# A nanobody against a KTSC domain-containing protein

The target is a KTSC domain-containing protein from Pseudomonadota.

Target sequence: MNTETKERPVIAMDKVESSQIAAIGHHPETNTLAIQFAARSGTGSIYHYSNFTAEDFAAFKGAESIGSHFGKVIKPNPEKYPFVKVWPALPEAV

Starting nanobody, numbered sequentially along the chain: EVQLVESGGGLVQAGGSLRLSCAASGFTSEPLAMTWYRQAPGKEREWVAAIYSNGGTNYADSVKGRFTISRDNSKNTVYLQMNSLKPEDTAVYYCNVDVFDDDRFLVEYWGQGTQVTVSS

Every structure here, and every judgment that a mutation strengthens, weakens or preserves binding, comes from computation rather than measurement.

## CDR2 and the CDR3 loop

The first variant is Y52R. In the binder's CDR2, Tyr52 lies against the target's Phe83, Val84 and Lys85 and hydrogen-bonds to the backbone of Lys85. The predicted verdict is that binding worsens. The model cannot place this variant reliably, so its contacts are unknown. Arginine probably replaces the ring poorly and brings a positive charge close to that of Lys85. The starting design remains the incumbent, the best design so far.

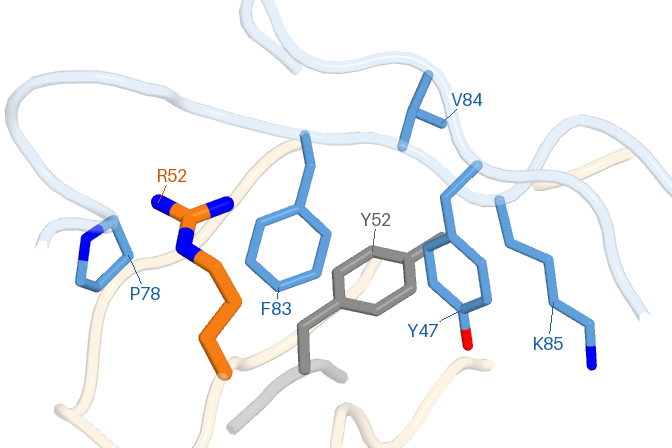
Y52R beside target Tyr47, Pro78, Phe83, Val84 and Lys85, with the old side chain in gray, the new one in orange and the target's residues in blue. Throughout, dashed lines are the polar contacts of just the one model drawn; the discussion ignores those that don't recur across predictions.

R104G changes a CDR3 arginine that only grazes the target's Gln20. With this mutation, the binder is predicted to bind more strongly. Gly104 also just grazes Gln20, but the pose shifts and the binder's Asp103 gains a salt bridge to the target's Arg40. Glycine allows backbone angles that other residues disfavor, which may let the loop settle into a better position. R104G is carried forward.

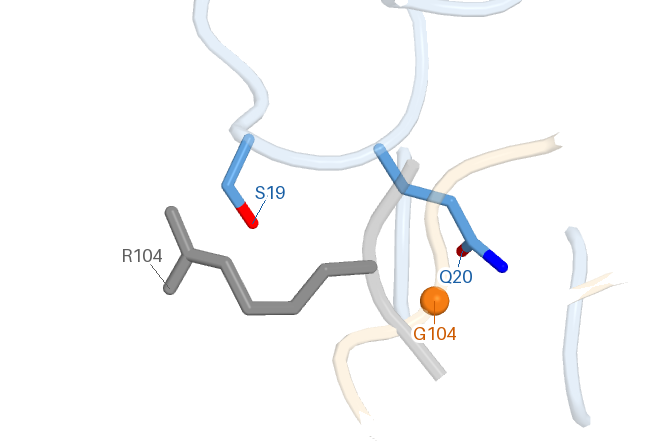
R104G near target Ser19 and Gln20.

D101G replaces a CDR3 aspartate that also forms a salt bridge with the target's Arg40. By the prediction, this variant may well bind about as tightly as the incumbent. Gly101 makes no lasting contact, and the binder's Trp47 loses its packing against target Leu90. The bridge seems to be worth little, perhaps because charges on an exposed loop are nearly as well satisfied by water. The incumbent keeps Asp101.

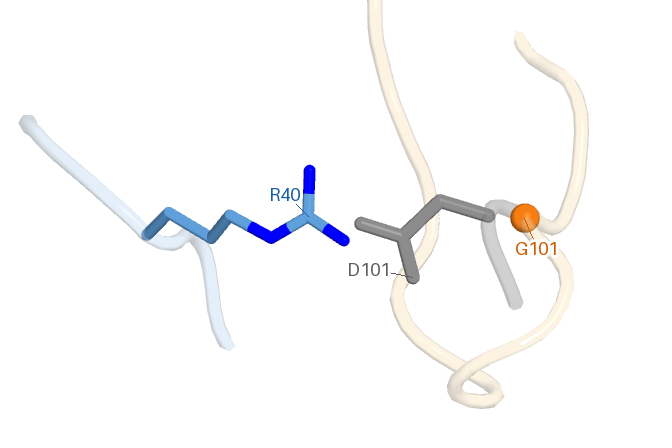
D101G with target Arg40.

L106D alters a CDR3 leucine that rests on the target's Phe37 and Tyr47. Introduced into the incumbent, it produces a large predicted loss in binding. No dependable pose emerges. The likely reason is that a carboxylate must give up water to sit against these rings and gets little in return, whereas leucine benefits from being buried. Leu106 stays.

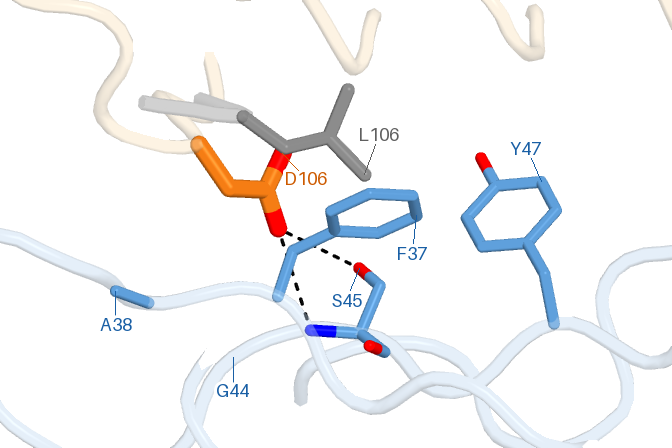
L106D among target Phe37, Ala38, Gly44, Ser45 and Tyr47.

One position along, V107Y replaces a valine with no consistent target contact. The computed verdict is that binding improves. Tyr107 packs against the target's Arg40, while the binder's Asp101 and Asp103 both lose their salt bridges to that residue and Leu106 loses contact with target Tyr47. An aromatic ring can lie along arginine's flat, charged end, and here that appears to be worth more than the contacts given up. V107Y joins the incumbent.

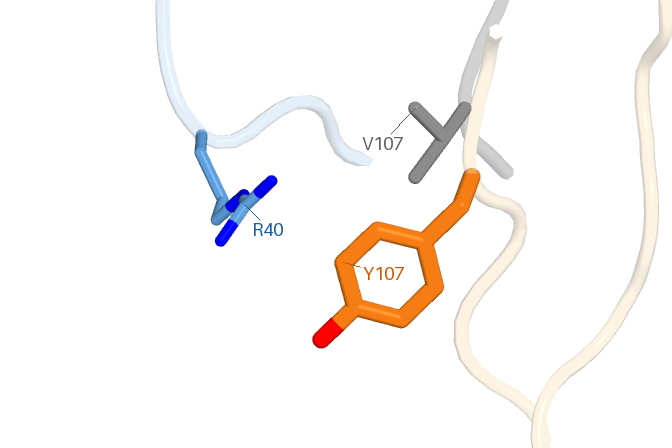
V107Y with target Arg40.

## Along the target's strands

Y52W/D103T changes two loops of the binder. Tyr52 covers the target's strand from Phe83 to Lys85, and Asp103 now makes a backbone hydrogen bond with target Gln20. Edited this way, the binder is expected to bind far less strongly. The model finds no convincing placement for it. Tryptophan may be too bulky for the site and lacks tyrosine's hydroxyl, but branched threonine could also disturb CDR3, so the loss cannot be assigned to either alone. Neither mutation is kept.

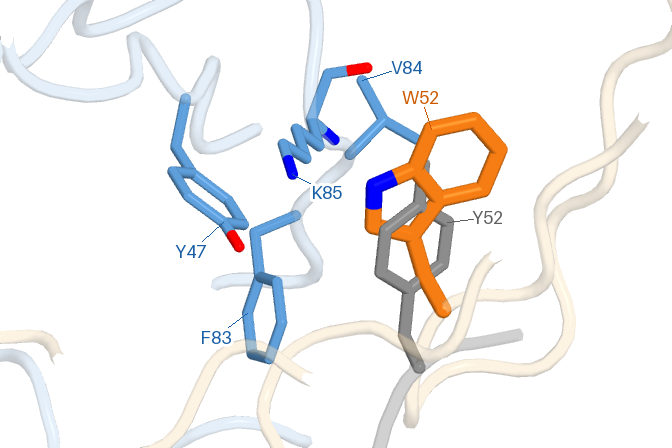
Y52W beside target Tyr47, Phe83, Val84 and Lys85.

A33D falls in CDR1, where the methyl group of Ala33 touches the target's Tyr47. Taken alone, this variant is predicted to bind much less tightly than the incumbent. Its pose is too uncertain to read contacts from. Aspartate is both larger and charged, so crowding and the burial of an unpaired charge are both plausible causes. Ala33 is retained.

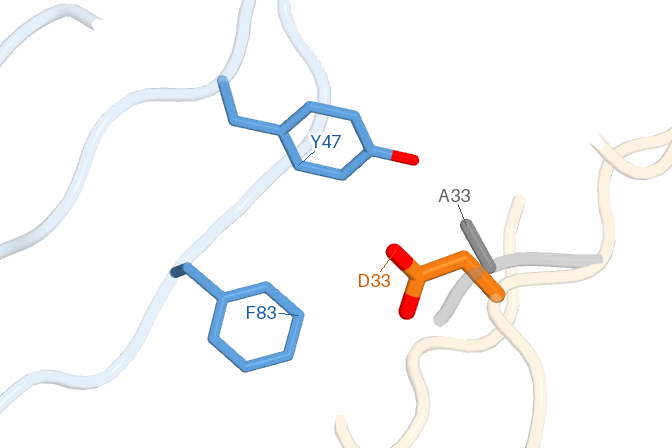
A33D near target Tyr47 and Phe83, with the variant laid onto the earlier design's pose.

N58T changes a CDR2 asparagine that brushes the target's Val84. In the incumbent, it produces essentially no net change in predicted binding. Thr58 does pack against Val84, as suits a side chain with a methyl group, but this small contact is presumably too peripheral to matter. The incumbent keeps Asn58.

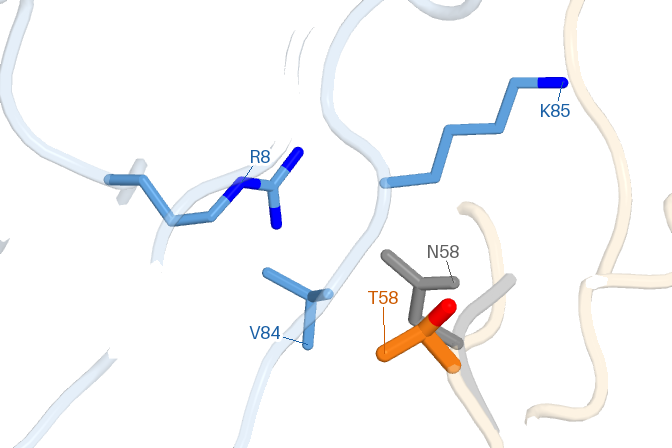
N58T near target Arg8, Val84 and Lys85.

D98Y replaces a CDR3 aspartate that hydrogen-bonds to the target's Ser45 and Tyr47 and forms a salt bridge with Lys85. The modelled verdict is that binding worsens sharply. The variant has no trustworthy pose. Tyrosine cannot supply the negative charge, and its ring is probably too large for a site where a short carboxylate reaches several partners at once. Asp98 stays.

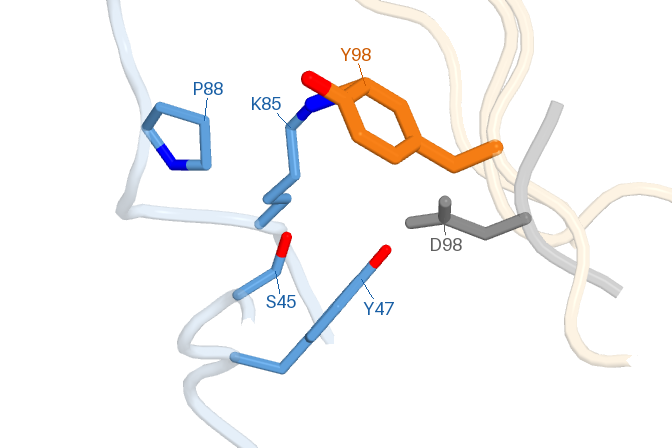
D98Y among target Ser45, Tyr47, Lys85 and Pro88.

L32Y changes a CDR1 leucine that packs against the target's Tyr47 and Phe83. Given this mutation, the binder is predicted to hold the target more strongly. Tyr32 preserves that packing and adds a hydrogen bond to target Tyr49. Meanwhile the binder's Phe105 moves from target Ala38, Ala39 and Arg40 to Ser19 and Gln20. The gain probably comes from a ring that does leucine's nonpolar job while its hydroxyl reaches a new partner, though the movement in CDR3 may contribute. L32Y is carried forward.

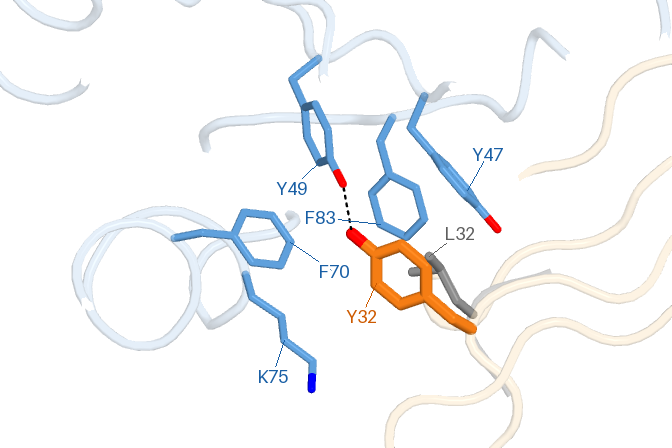
L32Y among target Tyr47, Tyr49, Phe70, Lys75 and Phe83.

## CDR3, from its tip to its base

D103Y revisits the binder's Asp103, with its backbone hydrogen bond to target Gln20. On its own, this variant may well bind as tightly as the incumbent, according to the prediction. Tyr103 keeps the same bond, and the binder's Tyr32 picks up a contact with target Lys75. A bond made through the backbone need not depend on the side chain, which likely explains why so different a residue is tolerated. The incumbent is unchanged.

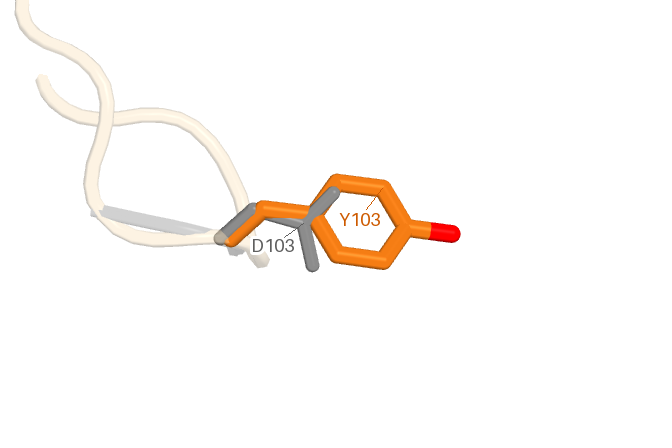
D103Y, with no target residue close enough to be drawn.

F100Q replaces a CDR3 phenylalanine that packs against the target's Phe37, Phe70 and Lys75. Placed in the incumbent, it produces a steep drop in computed binding. Gln100 still touches Phe70 and Lys75, and even hydrogen-bonds to Lys75, but the contact with Phe37 is gone. The new bond seems to be poor compensation for a nonpolar ring that spans both target phenylalanines. Phe100 is retained.

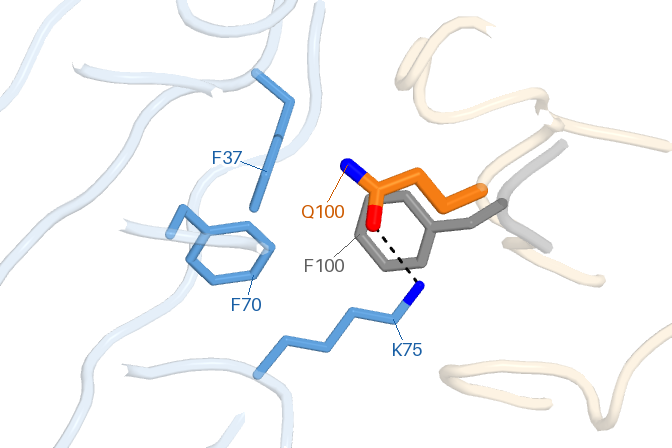
F100Q with target Phe37, Phe70 and Lys75.

G56N/E108S combines mutations in the binder's CDR2 and CDR3. Gly56 has no regular target contact, and Glu108, which began with a salt bridge to target Lys85, now only skims Ser45, Lys85 and Pro88. The predicted verdict for the pair is improved binding. Neither Asn56 nor Ser108 makes a steady contact, so the contacts do not explain the gain, and neither mutation can be credited separately. Both enter the incumbent.

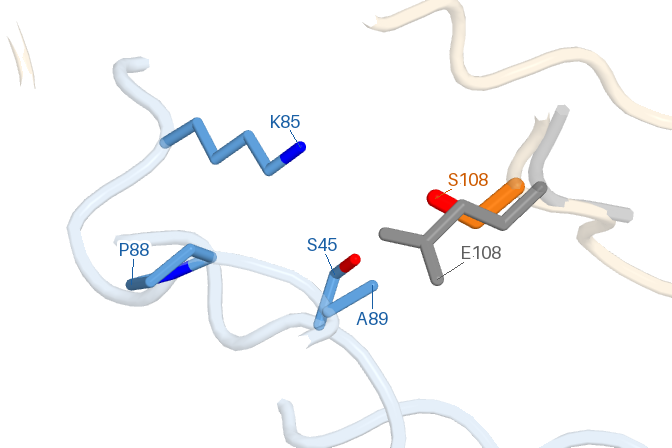
E108S near target Ser45, Lys85, Pro88 and Ala89.

F100P/D103L changes both the binder's ring against target Phe37, Phe70 and Lys75 and the residue whose backbone bonds to target Gln20. With these mutations, the binder is expected to bind much less strongly. Pro100 has no sustained contact and Leu103 merely brushes Ser19 and Gln20, although the binder's Leu106 regains target Tyr47. Given F100Q, loss of the ring is the natural suspect, and proline may also distort the loop, but a share for D103L cannot be excluded. The pair is dropped.

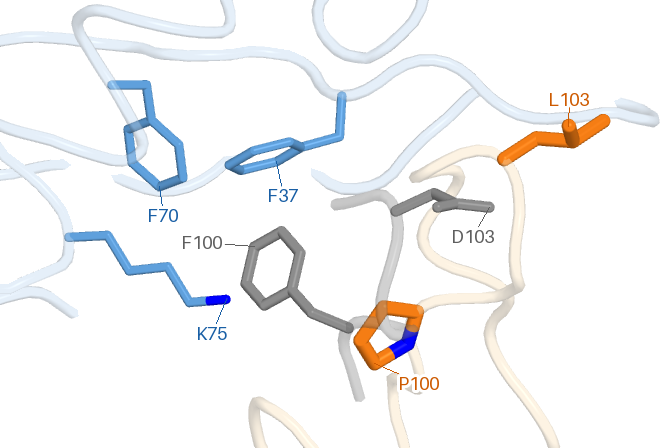
F100P/D103L, with target Phe37, Phe70 and Lys75 drawn.

D98H returns to the binder's Asp98, partner of the target's Ser45, Tyr47 and Lys85. By itself, this variant is modelled as binding far less tightly than the incumbent. His98 hydrogen-bonds to each of those residues and packs against Tyr47 and Lys85, but the salt bridge disappears, the pose shifts and the binder's Tyr52 loses its packing on Lys85. As with D98Y, the site appears to need a compact negative group, for which added contacts are no substitute. Asp98 remains.

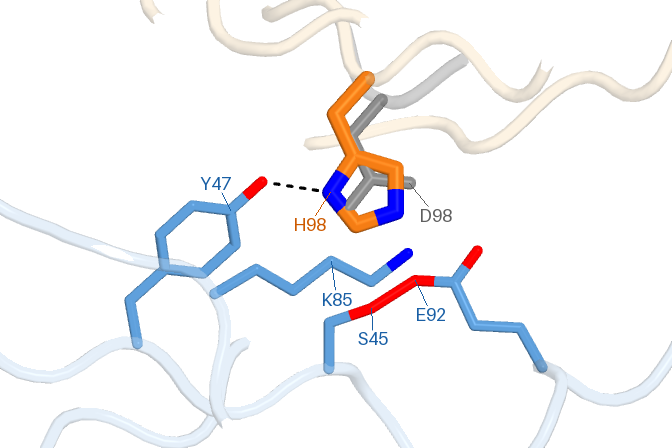
D98H among target Ser45, Tyr47, Lys85 and Glu92.

D98L/F105L replaces that same aspartate together with the binder's Phe105, which lies against target Ser19 and Gln20. Introduced into the incumbent, the pair produces a large loss in predicted binding. No reliable pose is found. Leucine can make neither the hydrogen bonds nor the salt bridge of Asp98, so the result fits the other substitutions there, while the effect of F105L remains unknown. Neither is kept.

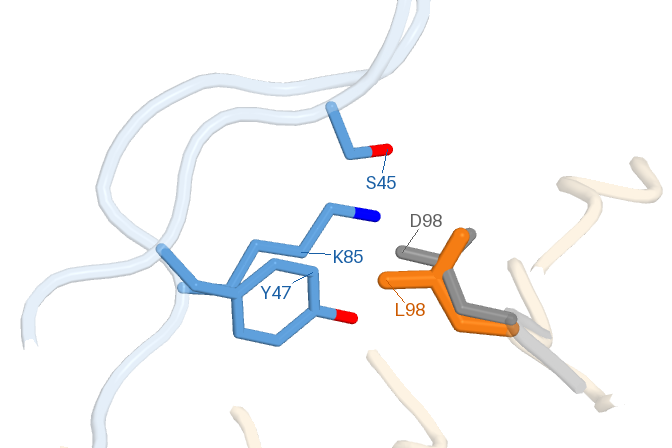
D98L near target Ser45, Tyr47 and Lys85, with the variant laid onto the earlier design's pose.

## The interface as a whole

The best design overall carries L32Y/G56N/R104G/V107Y/E108S. It is predicted to bind far better than the starting nanobody, and its interface is modelled with confidence.

Final sequence: EVQLVESGGGLVQAGGSLRLSCAASGFTSEPYAMTWYRQAPGKEREWVAAIYSNGNTNYADSVKGRFTISRDNSKNTVYLQMNSLKPEDTAVYYCNVDVFDDDGFLYSYWGQGTQVTVSS

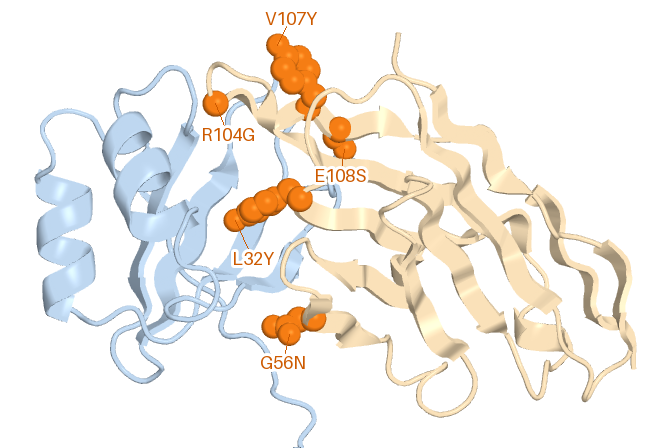
The whole final complex, with the target in pale blue, the binder in pale orange and the side chains that differ from the start as orange spheres.

The predictions favor a binder that covers the target's aromatic strand and helix residues while giving its Lys85 a charged partner. The strongest evidence is for binder Asp98, whose short acidic side chain links target Ser45, Tyr47 and Lys85. Around it, they favor a nonpolar ring at binder position 100 against Phe37 and Phe70, a hydrophobic residue such as Leu106 on Phe37, and the small Ala33 against Tyr47.

Tyrosine is favored where the target offers both a surface to pack on and a polar partner. In the final model, binder Tyr52 covers Phe83 to Lys85, Tyr32 spans Tyr47 and Phe83 while bonding to Tyr49, and Tyr107 both packs on and hydrogen-bonds to Arg40. Glycine is preferred to arginine at binder position 104, whereas positions 58, 101 and 103 each tolerate the single substitution tried.

The predictions argue against putting aspartate at binder positions 33 or 106 beside the target's rings, placing arginine at 52 near Lys85, or trading away Phe100 or Asp98, even for a residue that adds a hydrogen bond.